The surface this nanobody covers lies mostly along a helix near the C-terminus of its target, a YdhG-like domain-containing protein from the Terrabacteria group. It is a largely hydrophobic patch, with an acidic side chain at one end and a loop leading away from the other.

Target sequence: MATSNIDDYIAAQAESLQPVLQKIRQTIRAAAPDATEKISYGMPTFWQGTNLIHFAAFKNHIGIYPGGRAPAVFADRLKNYKTSKGTIQLPFDQPIDYQLISDIVVWRLAQQTTGGYSA

Starting nanobody: QVQLVESGGGLVQAGGSLRLSCAASRRISDFYAMAWFRQAPGKEREFVAKIYLRFPGETYGDSVKGRFTISRDKGKNTVYLQMDSLKPEDTAVYYCAAQSGPGYGNNPENYDYWGQGTQVTVSS

The two are predicted to dock like this:
Amino acid sequence: MATSNIDDYIAAQAESLQPVLQKIRQTIRAAAPDATEKISYGMPTFWQGTNLIHFAAFKNHIGIYPGGRAPAVFADRLKNYKTSKGTIQLPFDQPIDYQLISDIVVWRLAQQTTGGYSA
Amino acid sequence: QVQLVESGGGLVQAGGSLRLSCAASRRISDFYAMAWFRQAPGKEREFVAKIYLRFPGETYGDSVKGRFTISRDKGKNTVYLQMDSLKPEDTAVYYCAAQSGPGYGNNPENYDYWGQGTQVTVSS
Repeated sequence: MATSNIDDYIAAQAESLQPVLQKIRQTIRAAAPDATEKISYGMPTFWQGTNLIHFAAFKNHIGIYPGGRAPAVFADRLKNYKTSKGTIQLPFDQPIDYQLISDIVVWRLAQQTTGGYSA
Repeated sequence: QVQLVESGGGLVQAGGSLRLSCAASRRISDFYAMAWFRQAPGKEREFVAKIYLRFPGETYGDSVKGRFTISRDKGKNTVYLQMDSLKPEDTAVYYCAAQSGPGYGNNPENYDYWGQGTQVTVSS
């Protein structure tokens, strides 16, 4: 069944995952308090002028989709995670790193509003 | 406890430059971010610049973009504000502030620790 909002998406997931997904949602909301929630590409999405971040539950991990530059910027903190262009996998066999999610969102926002000069 | 001490303020002619320093009593990497605010007489405290200390990122107030640069030292306890092309409107007390918890906001209430301020006066 297609979902139209994050509440319905989370409610459709296994009950054991719902608290984790709500905490990820709350973490992103706190980091980006002016962002709008929506569903995009079938996933929970936060939008502020552009898609900031998507997240989704899979069988063995949470998928985080913060854009193609994030894996390179956060490489030192991601060395133990599976990553690809624009994608970070947070496996369920480890505690979810909510601080990493928060930092990525704040970094995405700072990139949008940075007025500093490039060399 | 955390102490922040600003220095480098003074009197400068319009078009000139100053470099402010903010020395913290502990390593600045312990903070989420550090920022500069300023307050001119009769005005509200205004956001100037912010540097994130856990990842690369700097933000600036609209009135200082392109003229001011926030940076940190390699020695781990000091943040700087390079102020170029100074205008009389930049005259204010400049405050250093530190944010211990995560968050994007640039409001004074997001900052847990504050310096006592340093005066910058730009003459025409």

At the outset, the binder's Y32 in CDR1 hydrogen-bonds to target D103. In CDR2, Y52, F55 and T59 together cover the target's F74, D103, V106, W107 and A110, while Y104 in CDR3 sits further along the helix. Numbering is sequential along each chain, not by an antibody scheme.

All structures and outcomes here are computed predictions, unverified by measurement. Each trial makes one or more replacements in the best design so far, called the parent.

## Trial 1: Y104H

Y104H renders the binder less potent in the prediction. The parent's tyrosine lies against target V106, L109 and A110 and hydrogen-bonds to T113. With histidine, no reliable binding arrangement emerges, perhaps because the smaller, more polar ring can neither cover that patch nor reach as far.

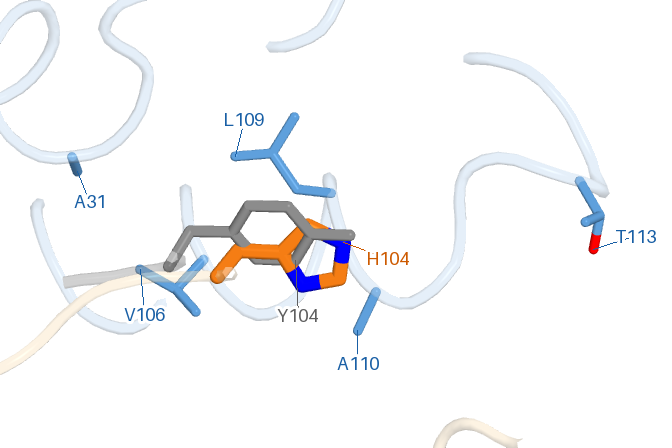
Y104H beside target V106, L109, A110 and T113, with the old side chain gray, the new one orange and target residues blue. These views use one predicted model apiece and draw its polar contacts as dashes; the discussion ignores those that don't recur across predictions.

## Trial 2: G103D and Y104F

The change is G103D with Y104F, and the predicted hold on the target is looser. The binder's G103 only grazes target V106, so aspartate would bring charge near a hydrophobic side chain. Phenylalanine lacks the hydroxyl that bonds to target T113. Either could be responsible, and the complex is too uncertain to show new contacts.

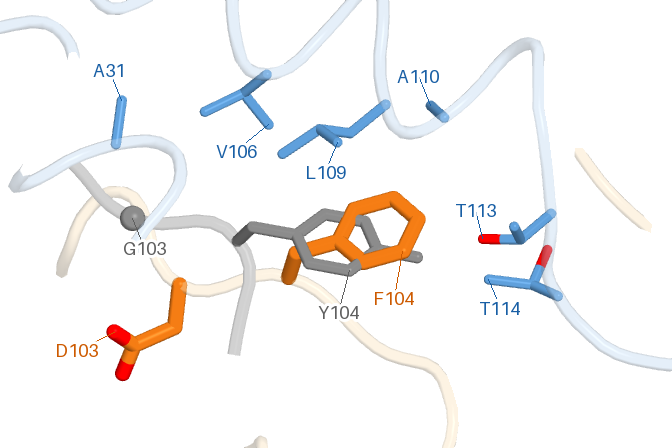
G103D and Y104F near target V106, L109, A110, T113 and T114.

## Trial 3: G103Y

The G103Y variant is predicted to be a worse binder than the parent. A glycine that just brushes target V106 becomes a large aromatic residue, and the binder no longer docks convincingly. There may be too little room here, or CDR3 may need a flexibility that tyrosine restricts.

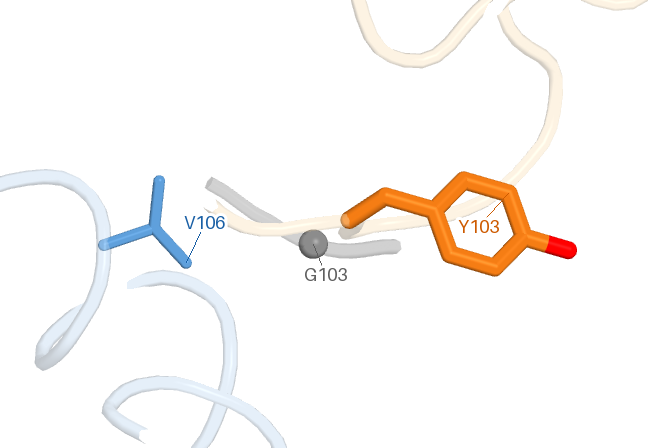
G103Y next to target V106.

## Trial 4: G57L and N106T

Under G57L and N106T, predicted binding is far better. Neither original residue has a lasting contact with the target. The new L57 in CDR2 nestles against target W107, A110 and Q111, while the binder's T106 only skims T114. The binder's R54 also settles against target Q99 and D103, close to the like-charged R77, and its Y52 loses contact with V106.

Leucine covering a largely nonpolar surface is a plausible source of the gain, though the replacements are not tested apart. Both carry forward into the new parent.

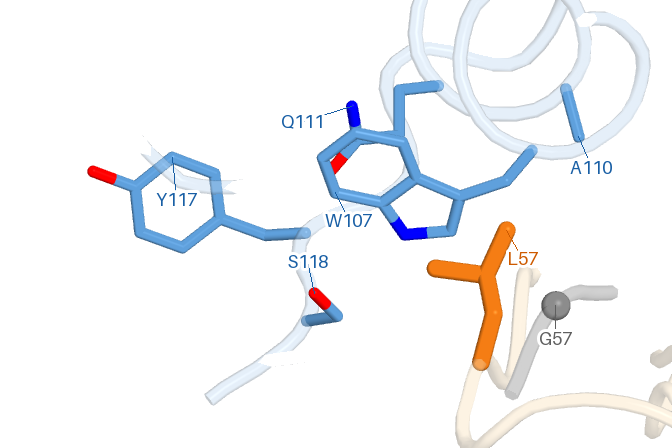
G57L with target W107, A110, Q111, Y117 and S118.

## Trial 5: Y111F

If Y111F is introduced, the computed verdict is an improvement. This CDR3 position makes no persistent contact with the target as either tyrosine or phenylalanine, so the contacts do not explain the gain. The variant becomes the parent.

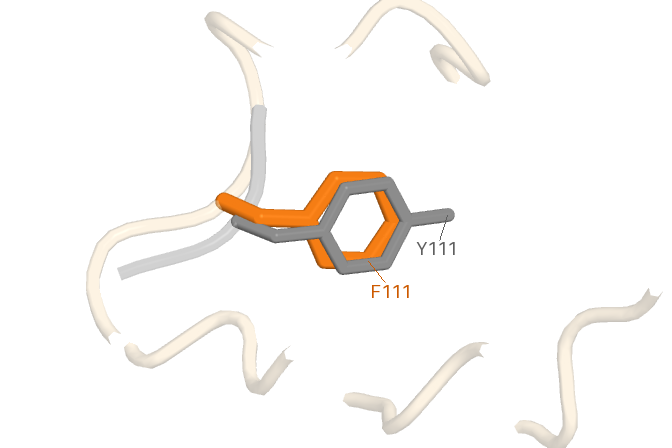
Y111F, with no target residue close enough to be drawn.

## Trial 6: Y32F and P56V

Y32F and P56V together make the binder far less potent in the model. Phenylalanine still rests on target V106 but cannot form tyrosine's hydrogen bond to D103. In CDR2, proline's packing against target V73 gives way to valine's faint contacts with V73 and W107, and the binder shifts position. The lost bond and a less rigid loop could both contribute.

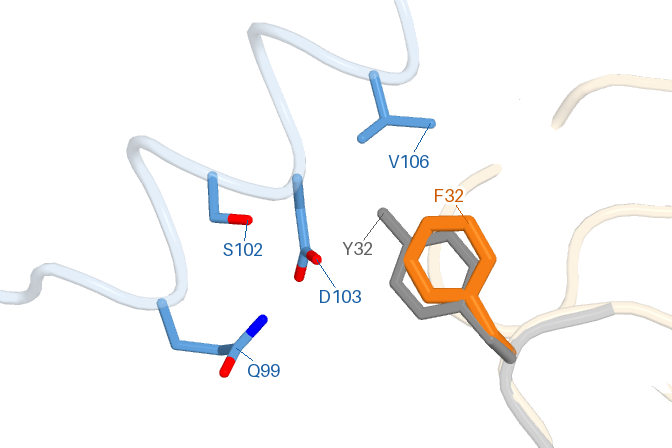
Y32F with target Q99, S102, D103 and V106.

## Trial 7: N110Y

With N110Y, the modelled grip on the target loosens. Neither asparagine nor tyrosine at this CDR3 position engages the target consistently, which leaves the decline without an explanation at the interface.

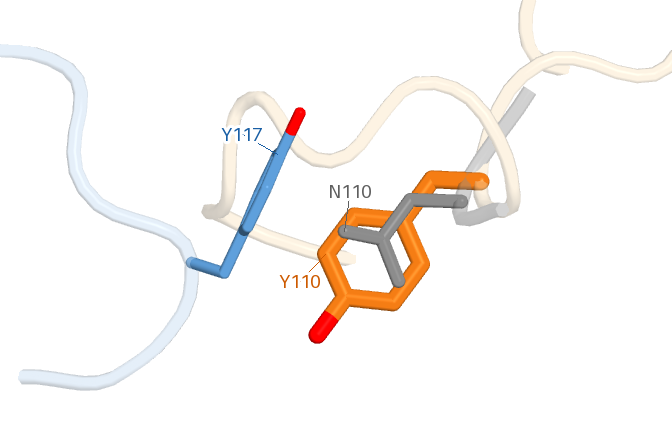
N110Y and target Y117.

## Trial 8: G103S

The G103S variant is expected to bind about as well as the parent. Serine, like glycine, makes only glancing contact with target V106. Set beside the tyrosine result, this suggests that the position accepts a small side chain but not a bulky one. The parent keeps its glycine.

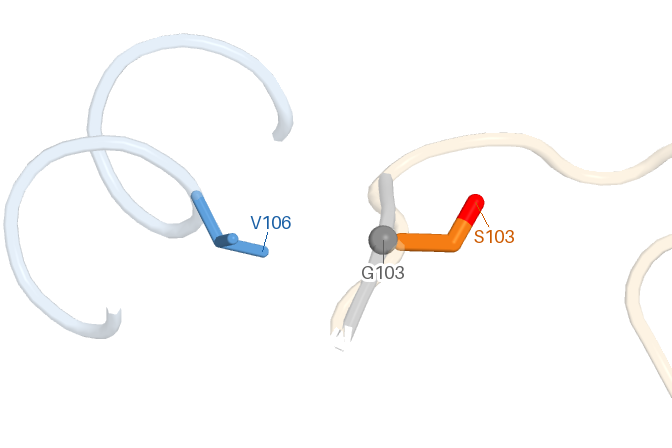
G103S next to target V106.

## Trial 9: N107T

Under N107T, predicted binding is essentially unaffected. The binder's asparagine leans on S118 in the target's C-terminal tail, whereas threonine finds no regular partner and the binder shifts. That tail contact appears dispensable, and the parent stays as it is.

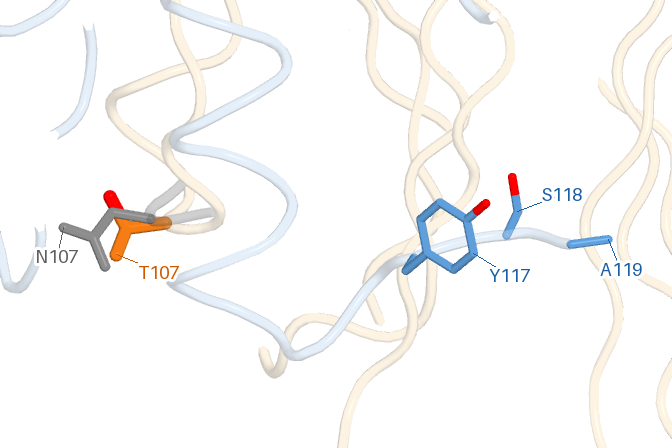
N107T near target Y117, S118 and A119.

## Trial 10: Y52S and Y104F

If Y52S and Y104F are introduced, the predicted result is severe impairment. In the current parent, Y52 covers target A110, and Y104 lies on L109 and A110 while hydrogen-bonding to Q48. The pair removes a ring from the first position and a hydroxyl from the second, and no trustworthy complex is found. Their separate costs are unknown.

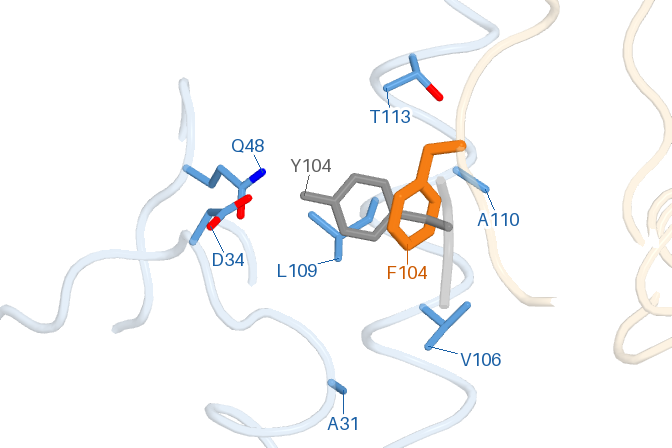
Y104F among target D34, Q48, V106, L109, A110 and T113.

## Trial 11: F55W and P56R

F55W with P56R leaves the binder far less potent by prediction. The parent's F55 fits among target F74, D103, V106 and W107, with P56 alongside on V73. The variant has no dependable placement. Tryptophan may be too large for the site, and arginine may be unwelcome by hydrophobic V73 and positive R77, but neither is tested alone.

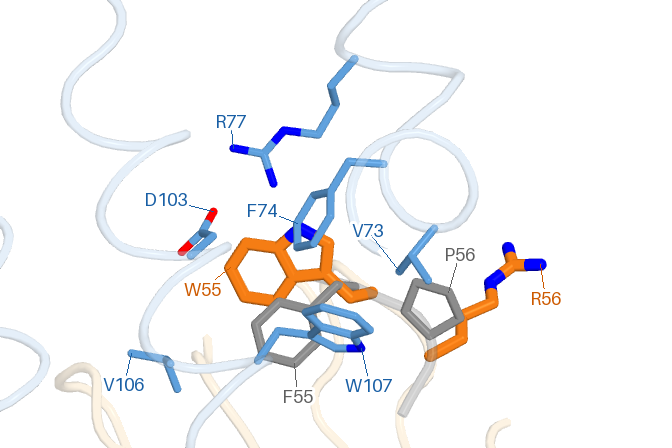
F55W and P56R, laid onto the parent's pose, with target V73, F74, R77, D103, V106 and W107.

## Trial 12: R54Y

The replacement is R54Y, and the computed hold becomes much looser. The binder's arginine forms a salt bridge with target D103 and packs against both it and Q99. Tyrosine keeps the D103 packing and a backbone hydrogen bond with target R77, but loses the salt bridge and the Q99 contact. It also removes a positive charge from beside R77, yet any relief seems small compared with what arginine provides.

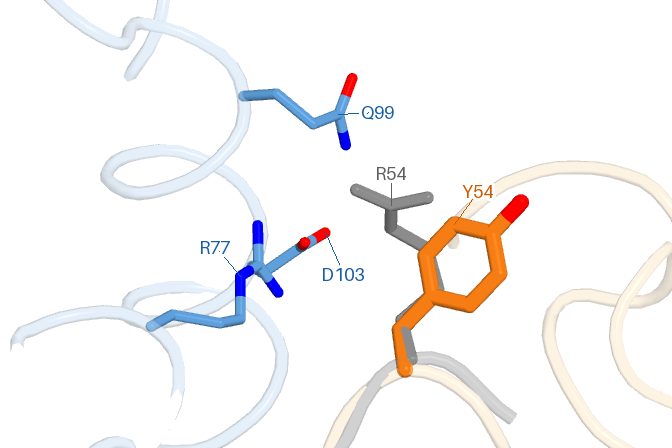
R54Y with target R77, Q99 and D103.

## Trial 13: Y104W and P108N

The variant carrying Y104W and P108N is a worse predicted binder than the parent. Tryptophan still covers target L109 and A110 and also touches T113, but the hydrogen bond to Q48 goes and the binder moves. Binder position 108 has no stable contact before or after. Although P108N may contribute, the results with histidine, phenylalanine and tryptophan all fit a need for tyrosine's particular ring and hydroxyl.

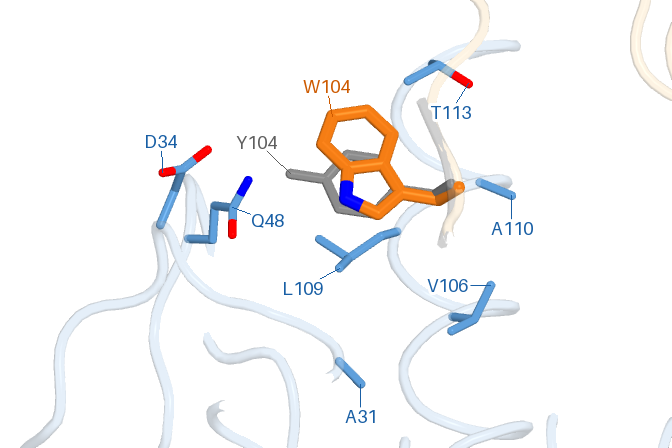
Y104W among target D34, Q48, V106, L109, A110 and T113.

## Trial 14: N107F and P108K

Under N107F and P108K, modelled binding stays about the same. The binder again gives up its contact with target S118, and neither new side chain finds a lasting partner. This stretch of CDR3 seems to tolerate quite different chemistry, and the parent is retained.

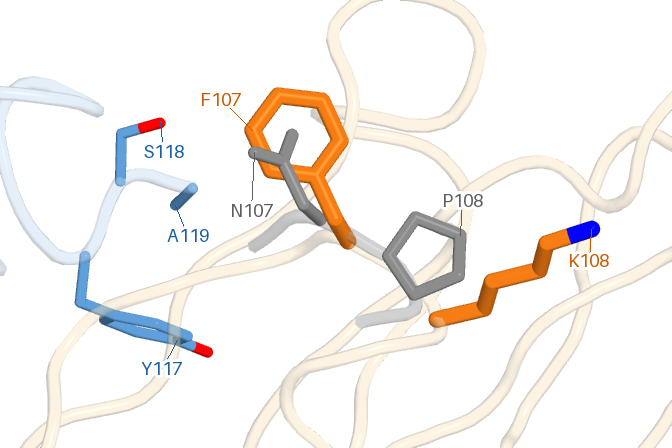
N107F and P108K near target Y117, S118 and A119.

## Trial 15: Y32F and Y52N

Introducing Y32F and Y52N brings a large predicted impairment. The first removes the hydroxyl that bonds to target D103, and the second swaps the ring over A110 for a short polar side chain. The model cannot place the variant with confidence. Both positions have appeared in an earlier damaging pair, which suggests, without proving, that each tyrosine matters.

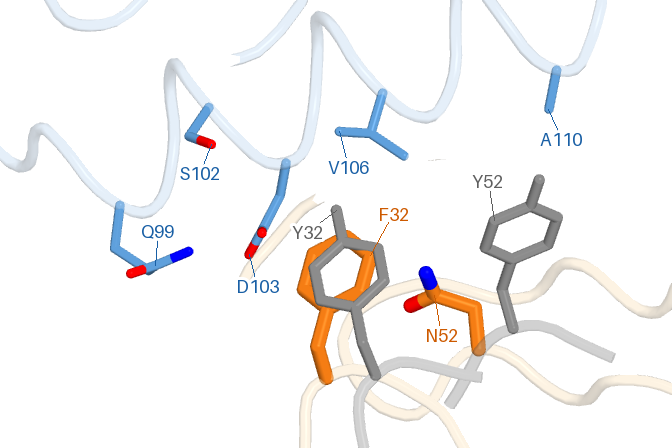
Y32F and Y52N with target Q99, S102, D103, V106 and A110.

## Trial 16: T106D and N107S

T106D and N107S lower the binder's predicted potency. The parent's T106 hydrogen-bonds to the backbone of target G116 and its N107 touches S118, while neither new residue stays in contact. Since position 107 has tolerated other replacements, suspicion falls on the aspartate, possibly for its negative charge, though it is not tested alone.

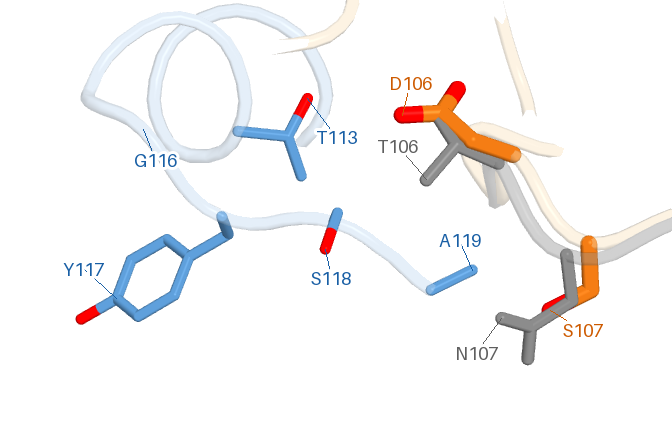
T106D and N107S near target T113, G116, Y117, S118 and A119.

## Trial 17: G105K and T106N

The change is G105K with T106N, and the predicted hold is tighter. Where glycine has no firm contact, lysine forms a salt bridge with target D34 and rests against S118. The binder's Y104 gains a hydrogen bond to D34 too. Position 106 returns to its original asparagine, trading the bond to target G116 for light contacts with T113, G115 and Y117.

The new pairing with D34 is the likeliest reason for the gain, though the replacements cannot be separated, and the G116 bond appears expendable. Both replacements are kept.

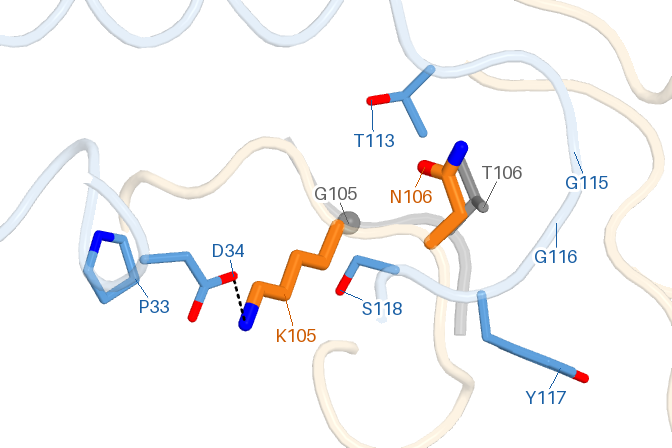
G105K and T106N with target P33, D34, T113, G115, G116, Y117 and S118.

## What this target wants

The best design overall comes from trial 17 and differs from the start by G57L, G105K and Y111F. It is predicted to bind far better than the starting nanobody, with a confidently modelled interface.

Final nanobody: QVQLVESGGGLVQAGGSLRLSCAASRRISDFYAMAWFRQAPGKEREFVAKIYLRFPLETYGDSVKGRFTISRDKGKNTVYLQMDSLKPEDTAVYYCAAQSGPGYKNNPENFDYWGQGTQVTVSS

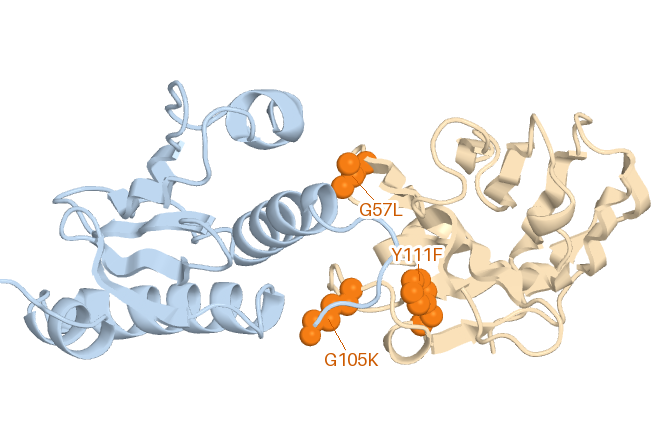
The final complex, with the target pale blue, the binder pale orange and side chains that differ from the start as orange spheres.

The predictions favor hydrophobic coverage of the target's helix: binder F55 among F74, V106 and W107, P56 on V73, L57 on W107 and A110, and Y52 on A110. At the edges, they favor positive charges and hydrogen-bond donors facing the target's aspartates. The binder's R54 and Y32 meet D103, while its K105 and Y104 meet D34, with Y104 also bonding to Q48 and covering L109. Single replacements support R54 and Y104 directly, whereas the evidence for the others comes from pairs.

The target's tail touches the binder's framework residues R45, F47 and D62, which are untested, and its N107 and P108, which appear more forgiving. Away from direct contact, the predictions prefer the binder's F111 and N110 to tyrosine, for unclear reasons.

They argue against bulk at binder position 103 and against giving up R54 or Y104. More tentatively, they discourage stripping the hydroxyl from Y32, shrinking Y52, enlarging the F55 and P56 pair, or placing aspartate at binder position 106.